Biochemist: How does a small binder grip a helical surface where greasy and aromatic side chains alternate with charged and polar ones? The target is a type II secretion system protein from Candidatus Caldatribacterium, possibly just one domain of it.

Its sequence is: MLTAAAIVVILLSQEITFHVRTINAYLREYQEEYTREGVLIEAVALLEEKGEGFVATNLPSSFAPSYAFTITSDTITLTKDREVVLRAGIRWEGKKLSVVYVENNFVRPFSQ

The starting 70-residue minibinder is: SLEAFIEFPKRVNKILNEIFAIQDKIVELAESGDESDLEEIAELVEEVKKKLKNQEKLRKAYAKLRKKNN

In silico complex, binder last:
Amino acid sequence: MLTAAAIVVILLSQEITFHVRTINAYLREYQEEYTREGVLIEAVALLEEKGEGFVATNLPSSFAPSYAFTITSDTITLTKDREVVLRAGIRWEGKKLSVVYVENNFVRPFSQ
Amino acid sequence: SLEAFIEFPKRVNKILNEIFAIQDKIVELAESGDESDLEEIAELVEEVKKKLKNQEKLRKAYAKLRKKNN
Repeated sequence: MLTAAAIVVILLSQEITFHVRTINAYLREYQEEYTREGVLIEAVALLEEKGEGFVATNLPSSFAPSYAFTITSDTITLTKDREVVLRAGIRWEGKKLSVVYVENNFVRPFSQ
Repeated sequence: SLEAFIEFPKRVNKILNEIFAIQDKIVELAESGDESDLEEIAELVEEVKKKLKNQEKLRKAYAKLRKKNN
């Protein structure tokens, strides 16, 4: 037979677990967003170094090896585990490279 | 520079991974349902809060660095 004190401890344990797991999921999604930014910066820097005309297909990121980037004449596309997670439009103005848009609606909602 | 921008994501990821390890311990203790573990859980929660503050400081430093390099 459970005492009132034991019931309270069980309820507290459930609340703690729920909140910790909720915060963990938020922080993991935040980590993914931050990692995508770092990989994009890496890809932009490589392209600036190589110059206009450089292309790459599924080149692994040195910063985050589970990611890869593909560079075309007008886009940088990031993949993770072979799924597209971000696409950036690029434009050259002389030797200056500009990112003109970023599309990241490929990421699935947390609950689905 | 590239090194500065890449180093900040690496440092943030390190702190987040430390937080995840602490969170795993908190869940392990909480799921045991042992009242004697509540004080240790509270200490671990405070450690997570401290590390979250450190992560936020890094985010602010990174934002300032981006402004200076524009």

Structural biologist: The binder lays two helices along that surface and has to cover nonpolar groups without stranding polar ones. Every structure and effect I describe is a model's prediction, plausible but unverified by experiment.

Biochemist: What does F5→Y + N17→G + G33→V + Y62→W do to the binder?

Structural biologist: That design is predicted to diminish binding. In the first helix, Y5 keeps phenylalanine's contact with target I41, but G17 loses the hydrogen bond to target Q31. V33, in the loop, only grazes the target. In the second helix, W62 reaches target G38 and I41 but gives up tyrosine's hydrogen bond to E37. The lost bonds may matter, though no single mutation can be blamed. The start remains the working design.

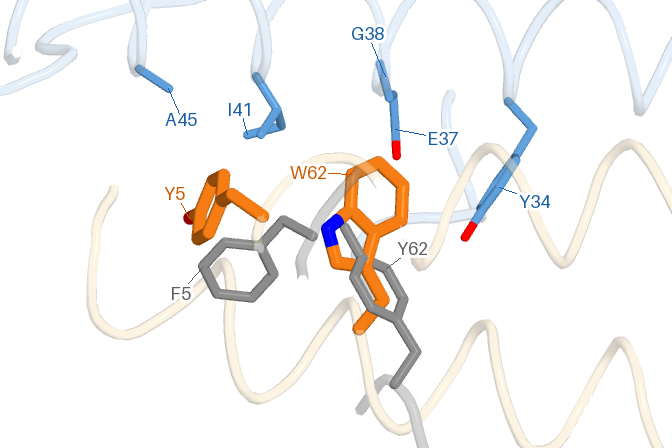
Binder mutations Y62→W and F5→Y near target Y34, E37 and I41, with old side chains in gray, new ones in orange and target residues in blue. Throughout, dashed lines are the polar contacts of just the one model drawn; some don't hold up in repeat predictions, and the text doesn't count them.

Biochemist: And L16→I, in the middle of the first helix?

Structural biologist: Predicted binding diminishes, so leucine stays. Both isomers touch target L27 and Q31, but with isoleucine, binder Q23 loses its hydrogen bond to target N24. Branching next to the backbone may shift how the helix sits.

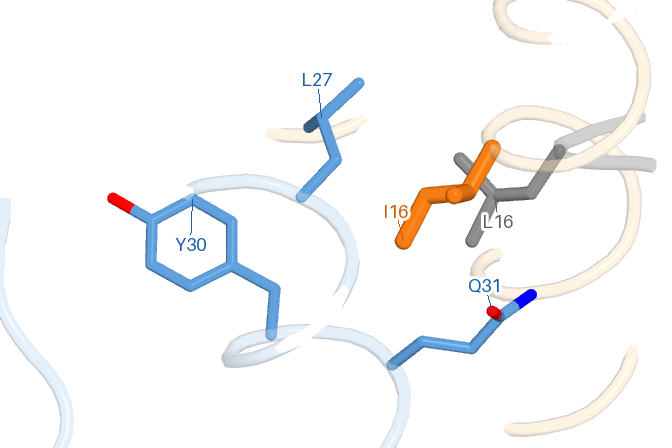
L16→I beside target L27, Y30 and Q31.

Biochemist: What about F5→R?

Structural biologist: This mutation is predicted to boost binding, and it enters the working design. Phenylalanine lies against target I41, whereas arginine forms a salt bridge with target E48. Binder F8 also gains contact with target Y34. A long, positive side chain plausibly suits this glutamate-rich end of the site.

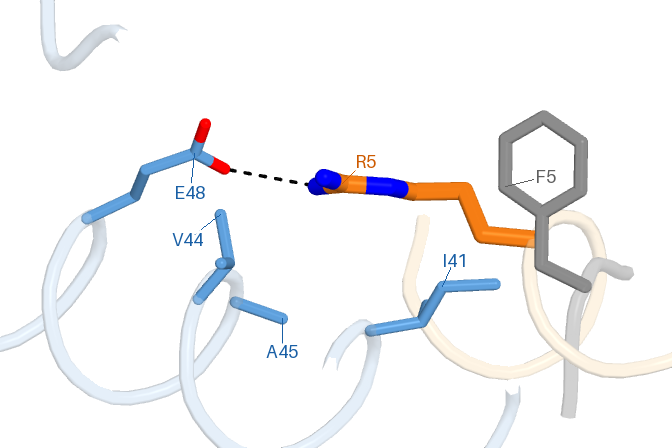
F5→R with target I41, V44, A45 and E48.

Biochemist: Does V27→L, toward the end of that helix, change anything?

Structural biologist: It leaves predicted binding about level. Valine touches target V20, and leucine extends to T17 and R21 as well, but binder A30 loses contact with target I16. The changes may offset each other. Valine stays.

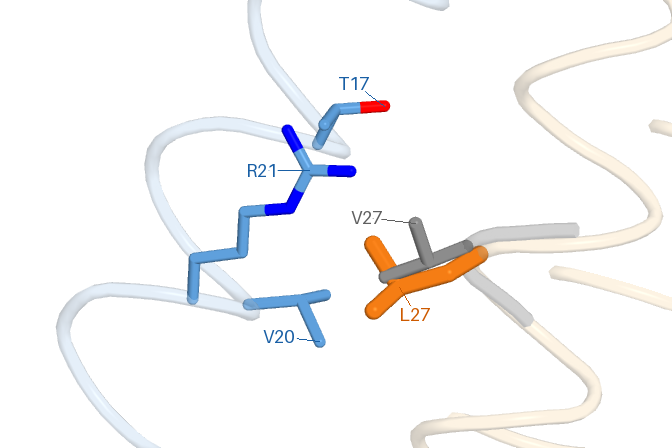
V27→L near target T17, V20 and R21.

Biochemist: How does I6→F fare?

Structural biologist: It is predicted to diminish binding and is dropped. Isoleucine meets target I41 and F63. The ring adds G38 and E42, while binder L2 comes away from target E42 and A45. I infer that the extra bulk displaces the start of the helix.

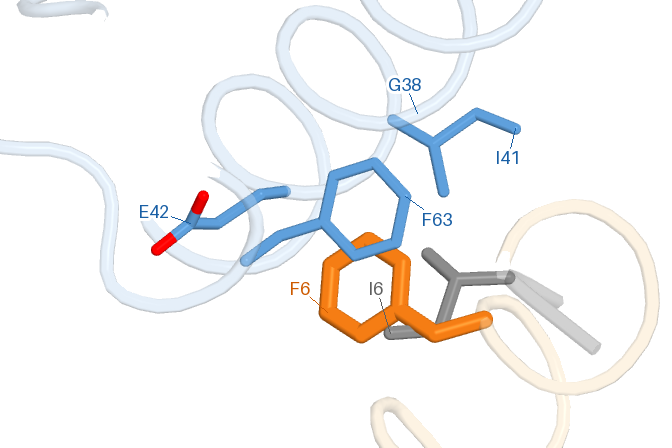
I6→F among target G38, I41, E42 and F63.

Biochemist: And E35→L, at the start of the second helix?

Structural biologist: Binding is predicted to hold steady, so glutamate remains. Either side chain rests against target V9. Glutamate's methylene groups may already supply what that contact needs.

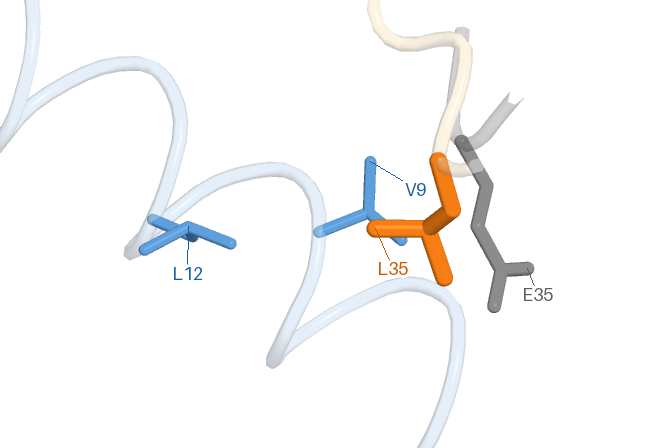
E35→L beside target V9 and L12.

Biochemist: What happens with P9→L, within the first helix?

Structural biologist: The model predicts a boost in binding, and leucine is carried forward. Proline touches target G38 and F63, while leucine spans Y34, E37 and F63. It probably fits better between the aromatic rings, and it restores a backbone NH that helps a helix form. Binder R5 also switches its salt bridge from target E48 to E37 and settles against I41, so the benefit may extend beyond one side chain.

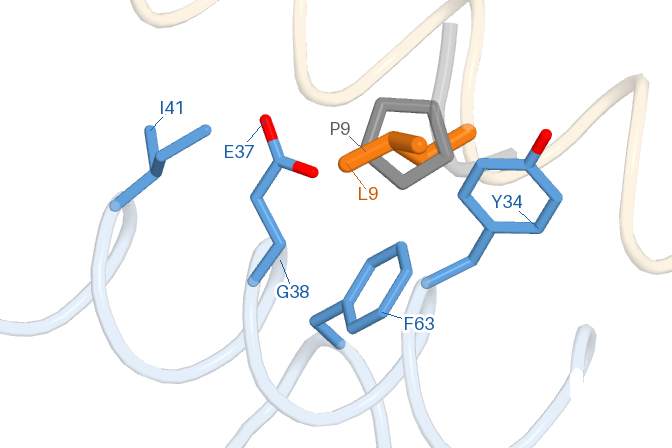
P9→L with target Y34, E37, G38, I41 and F63.

Biochemist: With that in place, what does L16→I do?

Structural biologist: Again it is predicted to diminish binding, and leucine is retained. Contacts with target L27 and Q31 persist, and binder I19 picks up L27. However, binder F20 loses target Q31, and the bond from binder Q23 to target N24 disappears. The cost seems to fall on the neighbours.

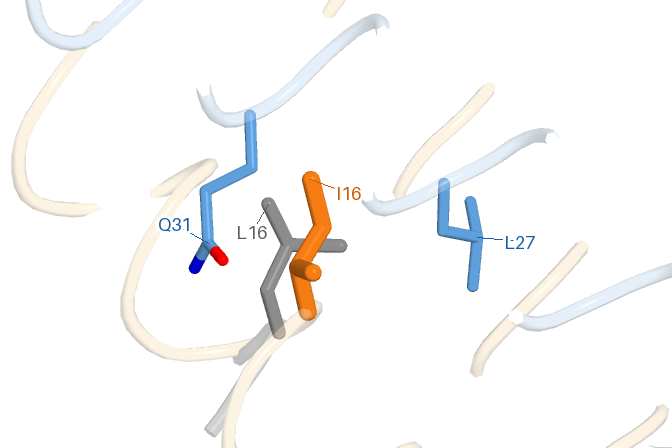
L16→I against target L27 and Q31.

Biochemist: What about V12→I + N13→L + Q55→F + E56→Q?

Structural biologist: Together they are predicted to boost binding, and all join the working design. I12 keeps valine's contact with target Y34. N13 only brushes the target by now, whereas L13 lies against Q31, Y34 and F63. On the second helix, Q55 merely skims target Y34, but F55 engages L27, Y30 and Y34. Position 56 makes no lasting contact either way. Covering the aromatic patch from both helices is a likely explanation, though the contributions cannot be separated.

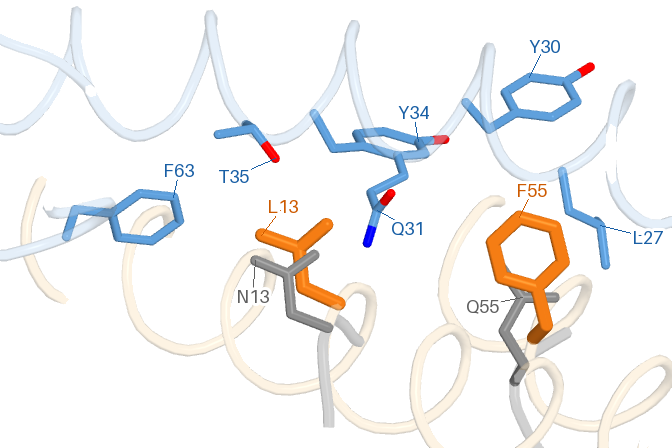
N13→L and Q55→F around target L27, Y30, Q31, Y34 and F63.

Biochemist: And I6→A?

Structural biologist: Predicted binding is essentially unchanged. Isoleucine contacts target G38, I41 and F63, while alanine scarcely reaches I41 and F63. Isoleucine stays, but given the earlier phenylalanine result, this position seems more sensitive to crowding than to trimming.

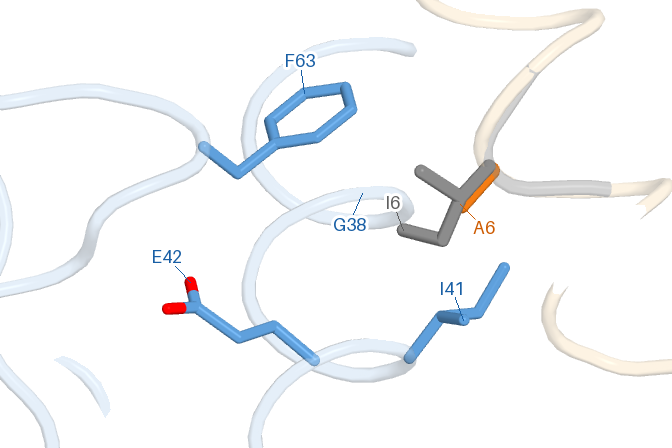
I6→A near target G38, I41, E42 and F63.

Biochemist: What does L9→F do?

Structural biologist: It is predicted to diminish binding sharply, so L9 stays. The ring keeps leucine's partners and adds target G38 and I41. Meanwhile, binder Y62 loses its packing against target Y34, and binder R66 its packing against E37. A rigid ring may be too large here, wedging the second helix away despite touching more of the target.

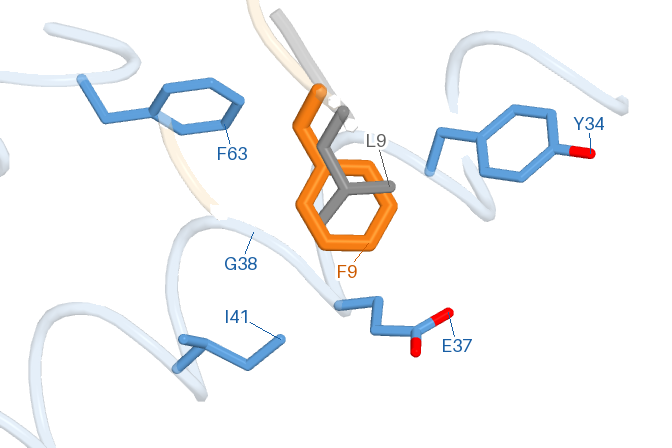
L9→F among target Y34, E37, G38, I41 and F63.

Biochemist: And as part of I6→Q + L9→F + K10→Q + R66→E?

Structural biologist: That combination also greatly diminishes predicted binding and is discarded. Q6 retains only target I41, and F9 gains G38 and I41 but loses F63. Q10 touches target F63 as lysine does. E66 forfeits arginine's salt bridge to target E37, placing like charges near each other. Since L9→F alone carries a large penalty, I cannot say what the others add.

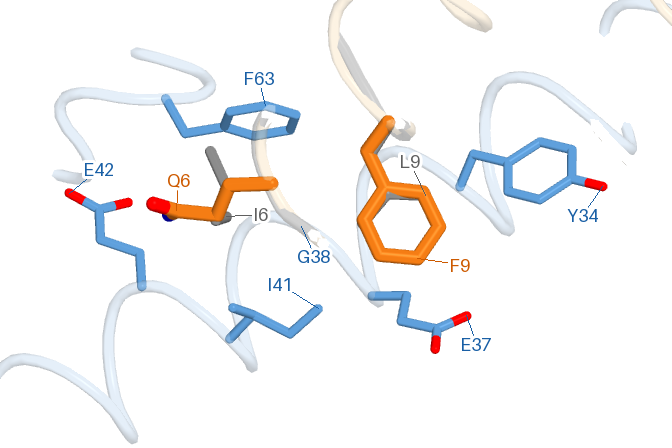
L9→F and I6→Q with target Y34, E37, G38, I41 and F63.

Biochemist: What about L2→R, at the binder's tip?

Structural biologist: No real change in binding is predicted, and leucine remains. It lies over target I41, V44 and A45. Arginine gives up V44 and forms a salt bridge with E48. An exposed ion pair competes with water, so this may be an even trade.

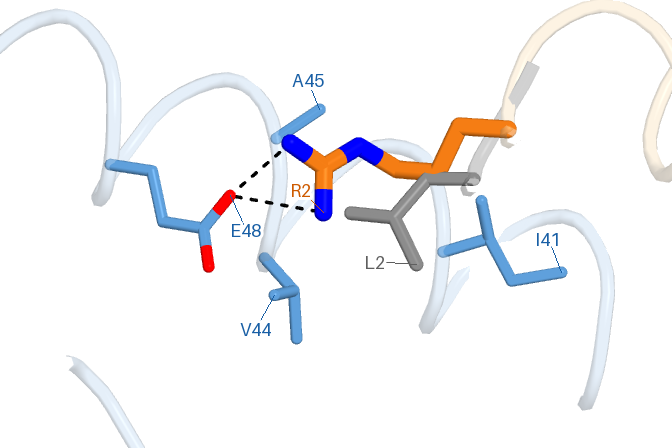
L2→R beside target I41, V44, A45 and E48.

Biochemist: How does L16→I behave in the present working design?

Structural biologist: This time predicted binding is about the same, and leucine stays. Isoleucine adds target Y30 to L27 and Q31, while binder I26 and L52 gain target V20 and I23, respectively. These may offset the loss of the hydrogen bond to target N24 and of binder E31's salt bridge to target R21. That hydrogen bond vanishes in the earlier cases too, so its loss cannot by itself decide the outcome.

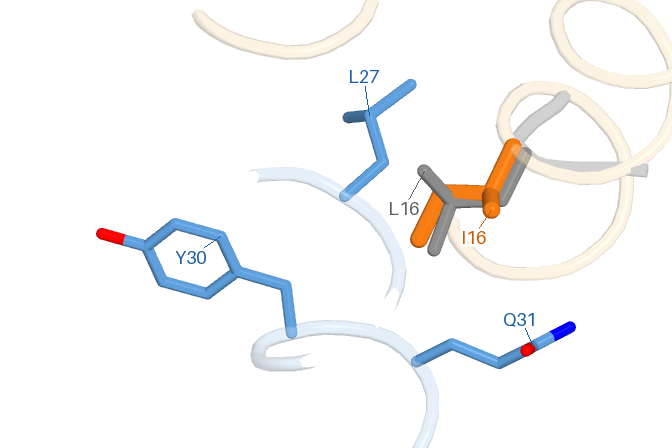
L16→I with target L27, Y30 and Q31.

Biochemist: And L9→N + L13→Q + L16→I + L38→I?

Structural biologist: This set is predicted to diminish binding by a wide margin and is not kept. N9 hydrogen-bonds to the backbone of target Y34 and Q13 to target T35, but both lose the leucines' contact with F63. I16 loses target L27, and I38, on the second helix, lets go of target L12. The new bonds probably fail to repay the lost nonpolar burial, although no mutation is isolated.

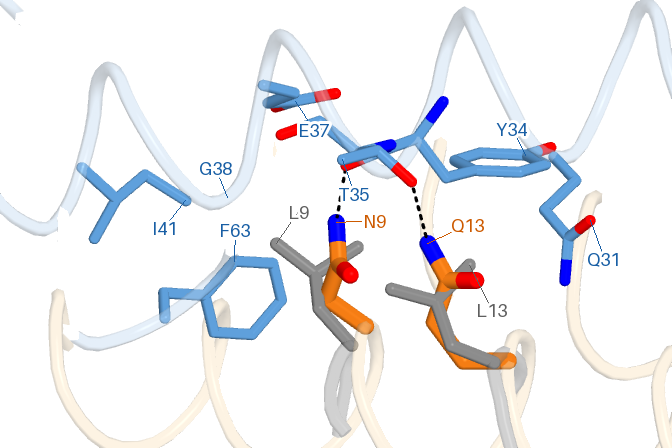
L9→N and L13→Q near target Q31, Y34, T35 and F63.

Biochemist: What does N17→D do?

Structural biologist: It makes little difference to predicted binding, so asparagine stays. Both side chains hydrogen-bond to target Q31, whose amide can donate to a neutral or a charged oxygen.

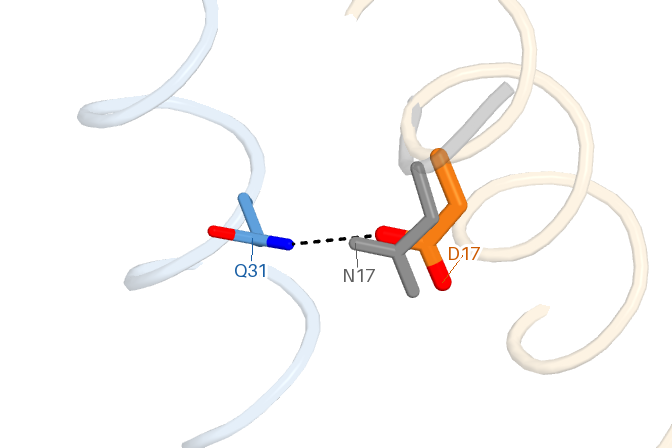
N17→D beside target Q31.

Biochemist: Which design comes out best overall?

Structural biologist: The one carrying F5→R + P9→L + V12→I + N13→L + Q55→F + E56→Q. It is predicted to boost binding greatly over the start, and its interface is modelled with confidence.

Its sequence is: SLEARIEFLKRILKILNEIFAIQDKIVELAESGDESDLEEIAELVEEVKKKLKNFQKLRKAYAKLRKKNN

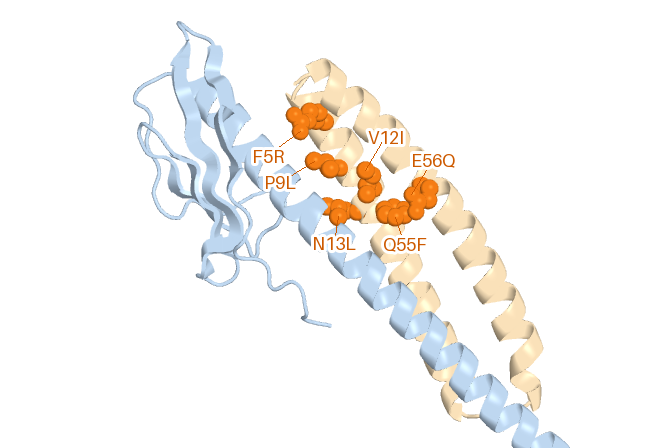
The final complex, with the target in pale blue, the binder in pale orange and side chains that differ from the start as orange spheres.

Biochemist: So what does this target want from a binder?

Structural biologist: The predictions favor well-fitted nonpolar cover over target L27, Y30, Y34 and F63. Binder L9 has the clearest individual support, while I12, L13 and F55 are supported as a group. Binder L16 and F20 continue that surface along target L27 and Q31.

Around it, they favor arginine at binder position 5, near the target's glutamates. The best design also pairs binder Y62 and R66 with target E37, N17 with target Q31, Q23 with target N24, and E31 with target R21, though these pairings' individual worth is unsettled. Binder positions 2, 17, 27 and 35 tolerate the single substitutions tried, and position 6 accepts alanine.

They argue against phenylalanine at binder positions 6 and 9 and, less firmly, against polar replacements at 9 and 13. Isoleucine at 16 is neutral at best. Extra contacts are not enough to justify a larger side chain, which appears to help only when its neighbours can still sit well against the target.